The target was a hydrogenase maturation protease from Chloroflexota.

Target sequence: MKTLVLGLGNPILTDDGVGFAVVEQVKKRLDGGNVTVSQASVGGLSLLELVAGYDRVIIIDAIQTGVGQPGEIHHLSSEEFHGRLRAGSSHYVSLGTALEFGRQLGMDIPKEIVILAVEVGDVSTFGEELTPSVAAVVPKVVDLVLEELAT

Starting minibinder sequence: MKKKKTKRWDELFELMEELSKDILLLKKFFKLVIKRLDNLPDEVMEYFFEEAKEYLEYFEKNRDSMTEEQLKVVDKLTKGVSELFEEFRKNR

All structures and binding effects described here were computed, not measured, and the predictions may be mistaken.

## Leu25Ile and Tyr47Phe

With Leu25Ile and Tyr47Phe, predicted binding was stronger than for the starting design, and this mutant became the parent. In the binder's first helix, Leu25 had rested against the target's Leu45, Ser46 and Glu49, while isoleucine reached only Leu45. In the second helix, Phe47 kept tyrosine's contacts with the target's Val93, Thr97, Ala98 and Phe101, a largely hydrophobic patch suited to either ring. Binder Tyr55 also met target Leu45, and binder Lys61 lost a hydrogen bond to the target's backbone. Neither replacement could be credited alone.

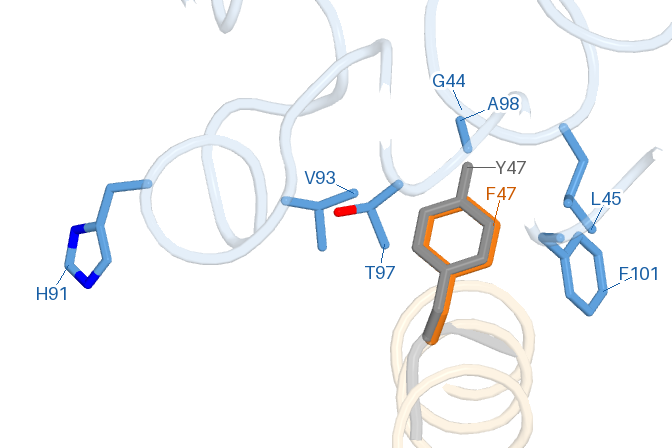
Tyr47Phe, with the old side chain in gray, the new one in orange, and target residues including Val93, Thr97, Ala98 and Phe101 in blue. These views use one predicted model apiece and draw its polar contacts as dashes; only those that persist from model to model count as bonds in the text.

## Lys3Pro and Lys35Ala

Lys3Pro with Lys35Ala scored above the parent, and both were kept. Neither position, in a loop and the first helix respectively, had a lasting contact with the target before or after. Other contacts shifted: target Phe101, for example, gained the binder's Glu43 but lost its Phe29 and Phe48. These exchanges did not explain the improvement.

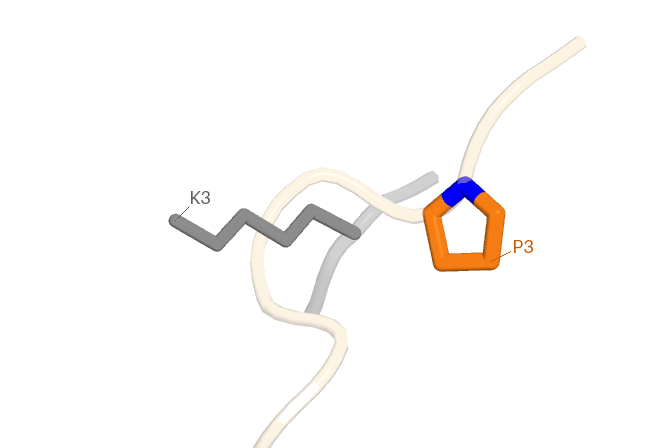
Lys3Pro, with no target residue near enough to be drawn.

## Leu26Ala and Tyr58Thr

When Leu26Ala was paired with Tyr58Thr, predicted affinity fell sharply, and the parent stayed. Leu26 in the first helix had only grazed target Leu45, and Tyr58 in the second had no consistent partner, yet the mutant could not be placed reliably on the target. One or both large side chains may have supported the binder's own fold.

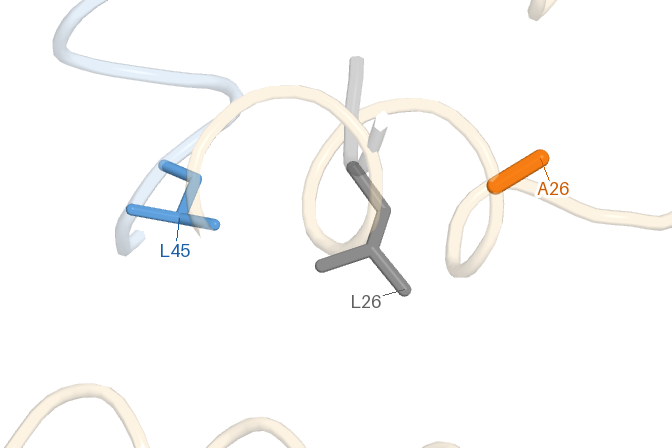
Leu26Ala laid onto the parent's pose, near target Leu45.

## Leu32Tyr and Val44Ala

The Leu32Tyr and Val44Ala mutant was far inferior by the score and was dropped. In the first helix, position 32 traded target Met107 for Leu105. In the second, Val44 had touched the target's Phe101, Gln104 and Leu105, but alanine reached only Phe101. Binder Leu40 did gain target Gln104. Thinner packing at 44 was a plausible cause, though the bulkier tyrosine could have contributed.

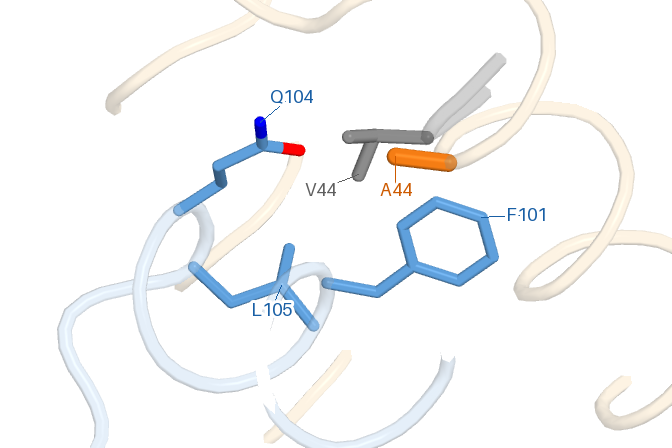
Val44Ala beside the target's Phe101, Gln104 and Leu105.

## Asp22Asn and Ile25Leu

Together, Asp22Asn and Ile25Leu in the first helix were predicted to be very harmful, so neither was kept. Leu25 regained target Glu49, position 22 lost a faint contact with target Ser46, and binder Val44 lost target Leu105. Such small shifts did little to explain the drop. Removing a negative charge near the target's Arg86 may have mattered.

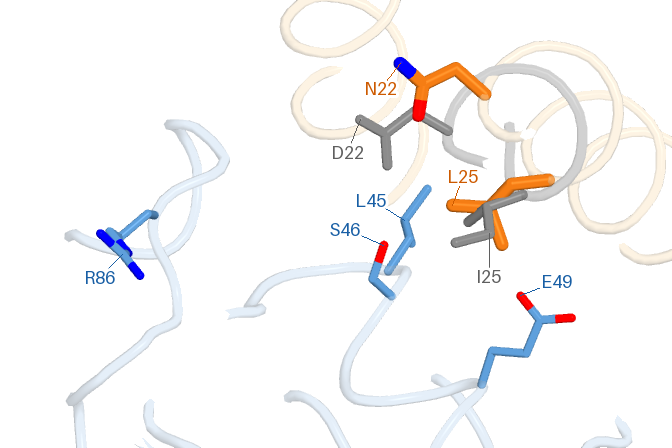
Ile25Leu and Asp22Asn with the target's Leu45, Ser46, Glu49 and Arg86.

## Lys28Leu

Lys28Leu alone made predicted binding much weaker and was discarded. From the first helix, Lys28 had lain against target Glu49 and formed a salt bridge with it. Leucine offered no positive charge to pair with that carboxylate, and the mutant had no dependable binding arrangement. The salt bridge therefore looked like an anchor.

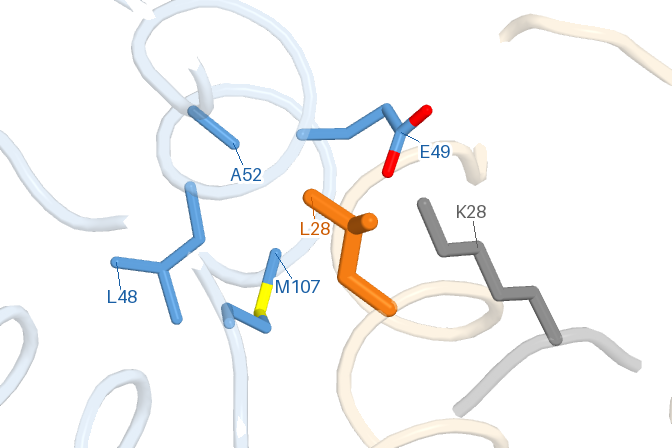
Lys28Leu laid onto the parent's pose, among the target's Leu48, Glu49, Ala52 and Met107.

## Pro41Asn

With Pro41Asn, predicted affinity rose, giving a new parent. Proline, in the loop between the first two helices, had simply leaned on target Gln104, whereas Asn41 made a hydrogen bond to it through the backbone. Replacing proline frees a backbone NH and relaxes the chain, which may have allowed the loop to fit better. The binder's Phe29 and Val33 also gained target Phe101, and its Leu40 gained Gln104, although some second-helix contacts disappeared.

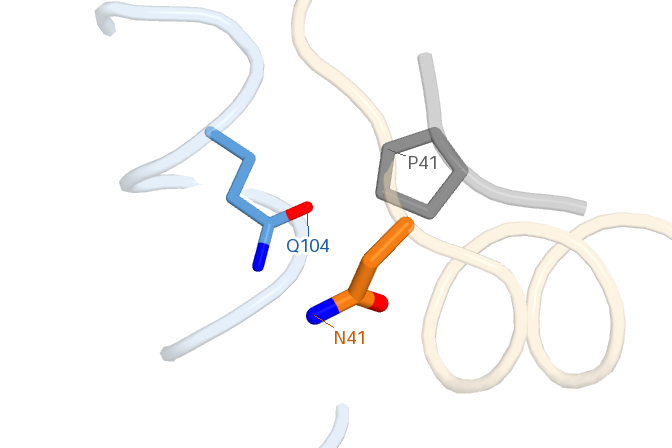
Pro41Asn next to target Gln104.

## Leu40Ala and Tyr58Glu

Leu40Ala with Tyr58Glu scored far below the parent and went no further. The loop's Leu40 had covered the target's Gln104 and Leu105, and in this parent Tyr58 lay against target Arg86. The mutant's position on the target became uncertain. Either loss of bulk could have been responsible, and any attraction between glutamate and arginine was apparently too little to compensate.

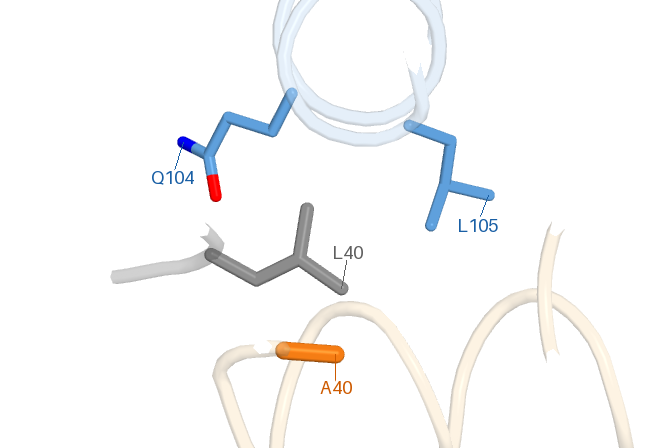
Leu40Ala beside the target's Gln104 and Leu105.

## Phe29Met and Glu50Gln

The combination of Phe29Met and Glu50Gln was predicted to be harmful and was set aside. Phe29 had spread from the first helix across the target's Leu45, Leu48, Glu49, Phe101, Leu105 and Met107. Methionine kept only Leu45 and Met107, suggesting that a flexible chain filled this greasy surface less well than a broad ring. Position 50 also loosened its contact with target His91, so the cause was not isolated.

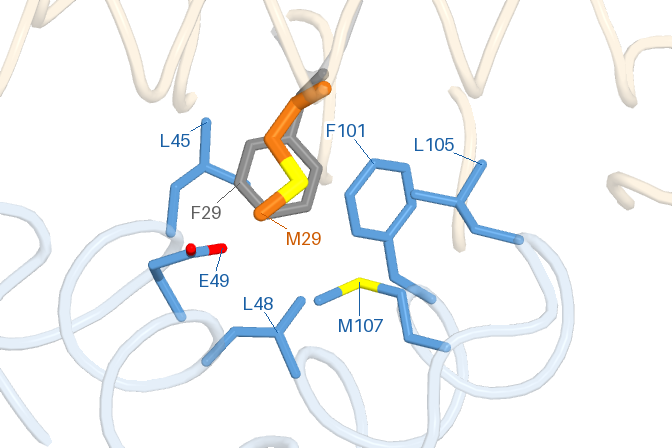
Phe29Met among the target's Leu45, Leu48, Glu49, Phe101, Leu105 and Met107.

## Glu51Ile

Glu51Ile left predicted binding about the same, and the parent was retained. Glu51, in the second helix, had nestled against the target's Gly44, Leu45 and Leu85 and hydrogen-bonded to the Leu45 backbone. Isoleucine kept the packing without the bond, while binder Glu54 gained a hydrogen bond to target His91. Filling this space seemed to matter more than carrying a charge.

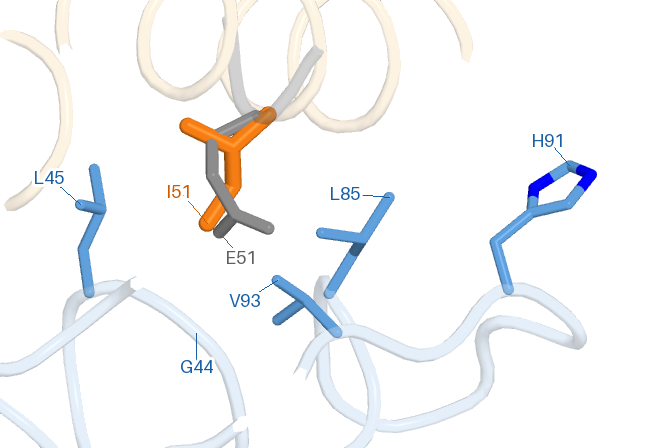
Glu51Ile with target residues including Gly44, Leu45 and Leu85.

## Phe48Leu and Glu54Gln

After Phe48Leu and Glu54Gln, both in the second helix, predicted affinity fell steeply, and the pair was rejected. Leu48 still reached target Phe101. Glu54, however, had touched the target's Leu85 and His91 and hydrogen-bonded to Ser89, and glutamine held none of these steadily. That target loop may have preferred a carboxylate, although losing the ring at 48 could also have hurt.

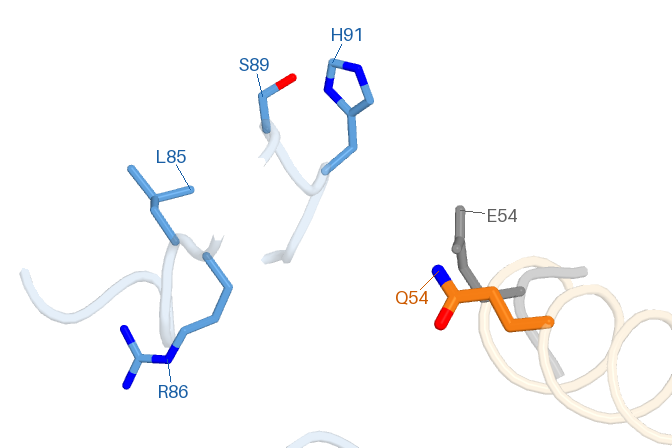
Glu54Gln near the target's Leu85, Arg86, Ser89 and His91.

## Phe47Ile and Glu51Ala

The mutant carrying Phe47Ile and Glu51Ala had much weaker predicted binding and was not kept. Phe47 had spanned the target's Leu45, Val93, Thr97, Ala98 and Phe101, with binder Glu51 covering target Gly44, Leu45 and Leu85 one helical turn along. No convincing complex emerged, perhaps because shrinking both side chains hollowed out the middle of the interface.

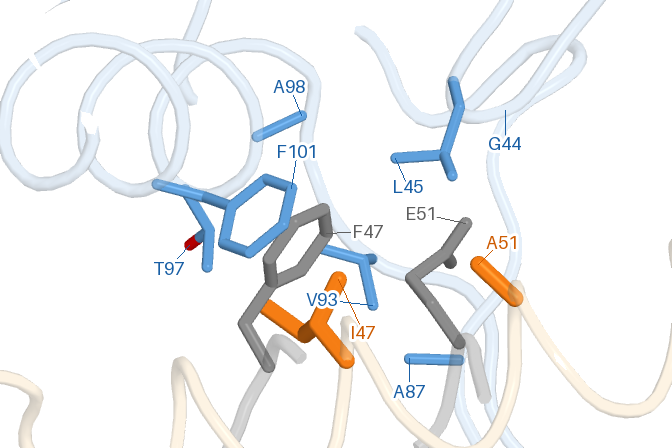
Phe47Ile and Glu51Ala with target residues including Gly44, Leu45, Val93 and Phe101.

## Arg36Thr

Arg36Thr was far inferior by the score, so arginine stayed. Its long side chain had stretched from the first helix to target Leu105, which threonine only brushed. Farther away, binder Phe47 lost target Thr97, and binder Glu54 lost target Leu85 and Ser89. Threonine branches close to the backbone and is a poor helix former, so it may have altered how the binder sat.

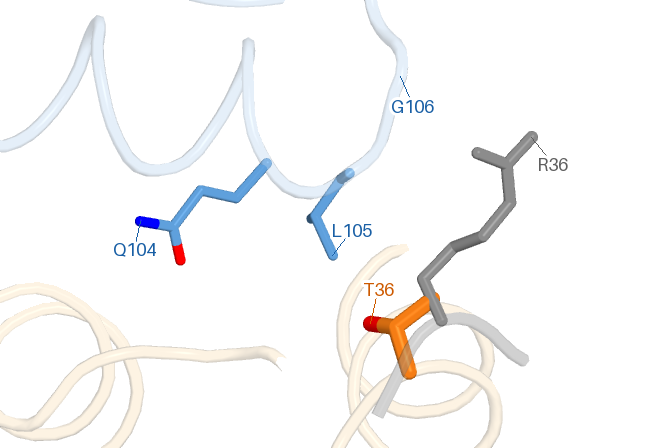
Arg36Thr beside the target's Gln104, Leu105 and Gly106.

## Phe47Met

On its own, Phe47Met was predicted to be very harmful, and the parent stood. Without the ring that had covered the target's Leu45, Val93, Thr97, Ala98 and Phe101, the binder lacked a well-defined placement. Since methionine is also hydrophobic, the result suggested that this patch needed the flat, rigid shape of an aromatic side chain.

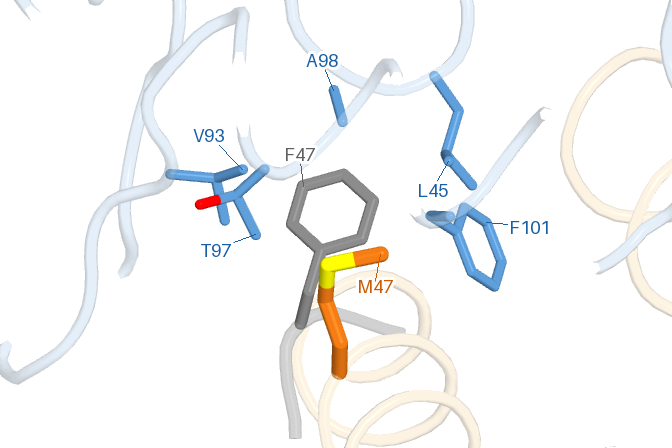
Phe47Met among the target's Leu45, Val93, Thr97, Ala98 and Phe101.

## Val44Ile and Tyr58His

Val44Ile plus Tyr58His scored far below the parent and was abandoned. Isoleucine met the same target residues as valine: Glu100, Phe101 and Gln104. Histidine lost the contact that Tyr58 had made with target Arg86. Tyrosine's ring is a good partner for arginine, making that loss a possible cause, but crowding at 44 could not be excluded.

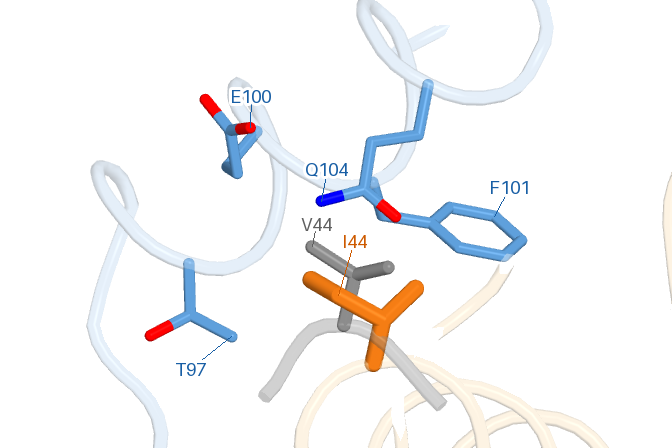
Val44Ile with the target's Thr97, Glu100, Phe101 and Gln104.

## Phe48Met and Glu54Trp

With Phe48Met and Glu54Trp, predicted binding was weaker, and neither was carried forward. Met48 remained against target Phe101. Trp54 gave up glutamate's contacts with the target's Leu85, Ser89 and His91 and settled against Arg86, which binder Tyr58 no longer touched. The large indole may have displaced a useful neighbor while sacrificing a hydrogen bond, though the replacement at 48 may have shared the blame.

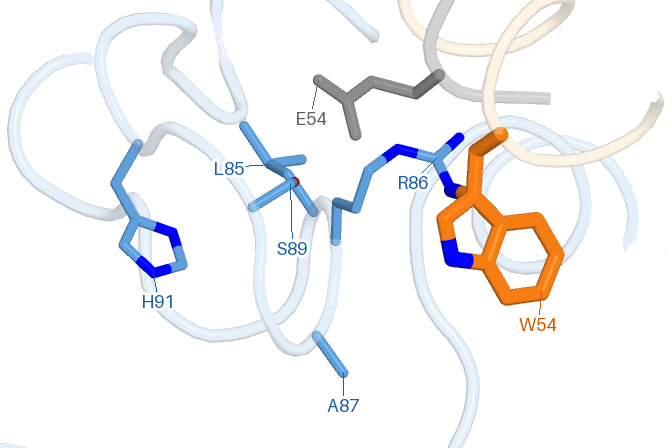
Glu54Trp near the target's Leu85, Arg86, Ala87, Ser89 and His91.

## Lys28His and Glu51Pro

Lys28His and Glu51Pro sent predicted affinity sharply down, leaving the parent in place. No trustworthy bound arrangement was found. Histidine, shorter than lysine and mostly neutral, was unlikely to preserve the salt bridge to target Glu49. Proline could not supply glutamate's hydrogen bond to target Leu45 and may also have kinked the second helix.

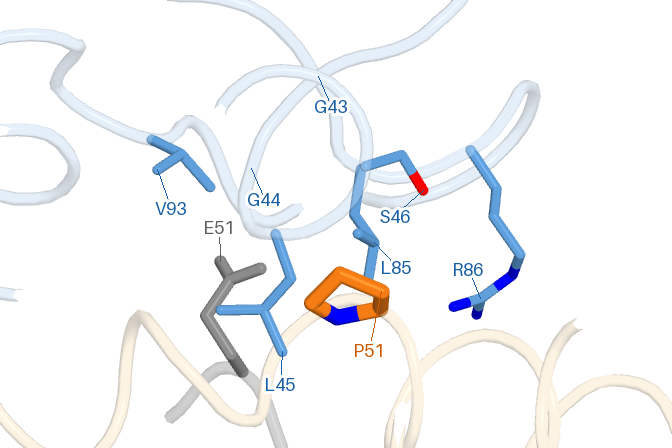
Glu51Pro laid onto the parent's pose, with target residues including Gly44, Leu45 and Leu85.

## Arg36Asn and Phe47Tyr

The Arg36Asn and Phe47Tyr mutant was superior by the score, and both replacements were kept. Asn36 maintained contact with target Leu105 and added a hydrogen bond to its backbone. Tyr47, restoring the starting residue, retained all of phenylalanine's partners and also reached target Leu85. Either gain may have helped offset the hydrogen bonds lost from binder Glu51 to target Leu45 and from binder Tyr55 to target Ser46.

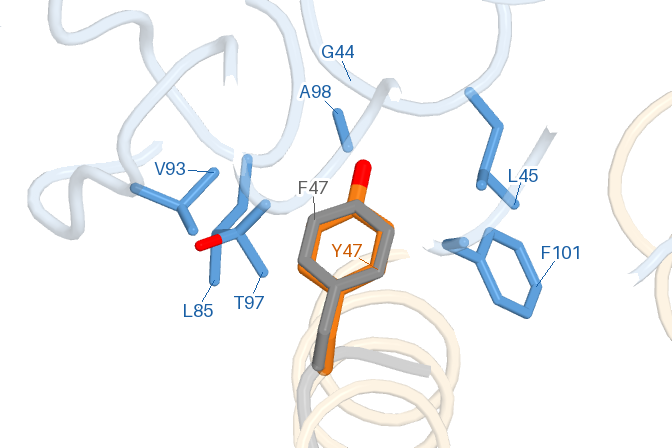
Phe47Tyr among target residues including Leu45, Leu85, Val93, Thr97 and Phe101.

## What the predictions favored

That last mutant was the best design overall and scored far above the start. It differed from the starting binder by Lys3Pro, Leu25Ile, Lys35Ala, Arg36Asn and Pro41Asn.

Final sequence: MKPKKTKRWDELFELMEELSKDILILKKFFKLVIANLDNLNDEVMEYFFEEAKEYLEYFEKNRDSMTEEQLKVVDKLTKGVSELFEEFRKNR

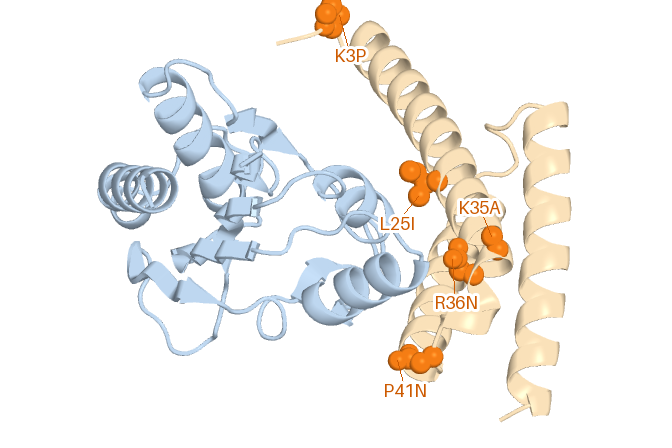
The whole final complex, with the target in pale blue, the binder in pale orange and the side chains that differ from the start as orange spheres.

The predictions favored a binder that laid aromatic rings over the target's hydrophobic surface around Leu45 and Phe101. The clearest case was binder position 47, where phenylalanine and tyrosine both served but methionine did not. Phenylalanine also appeared preferable at 29. Beside this core, the binder needed a positive charge, supplied by Lys28, facing target Glu49.

Near the target's Gln104 and Leu105, the predictions preferred asparagine to proline at binder position 41, and arginine or asparagine to threonine at 36. Position 51 accepted glutamate or isoleucine, both of which filled the space by the target's Gly44, Leu45 and Leu85. Paired replacements gave less certain support for keeping the binder's Leu40, Val44 and Phe48 as hydrophobic packing, Glu54 for hydrogen bonds to target Ser89 and His91, and Asp22 and Tyr58 beside target Arg86, with which Asp22 formed a salt bridge in the final model.

By these predictions, the changes to avoid were removing the central rings, neutralizing Lys28, placing threonine at 36 and, more tentatively, trimming hydrophobic side chains to alanine or putting proline inside the second helix.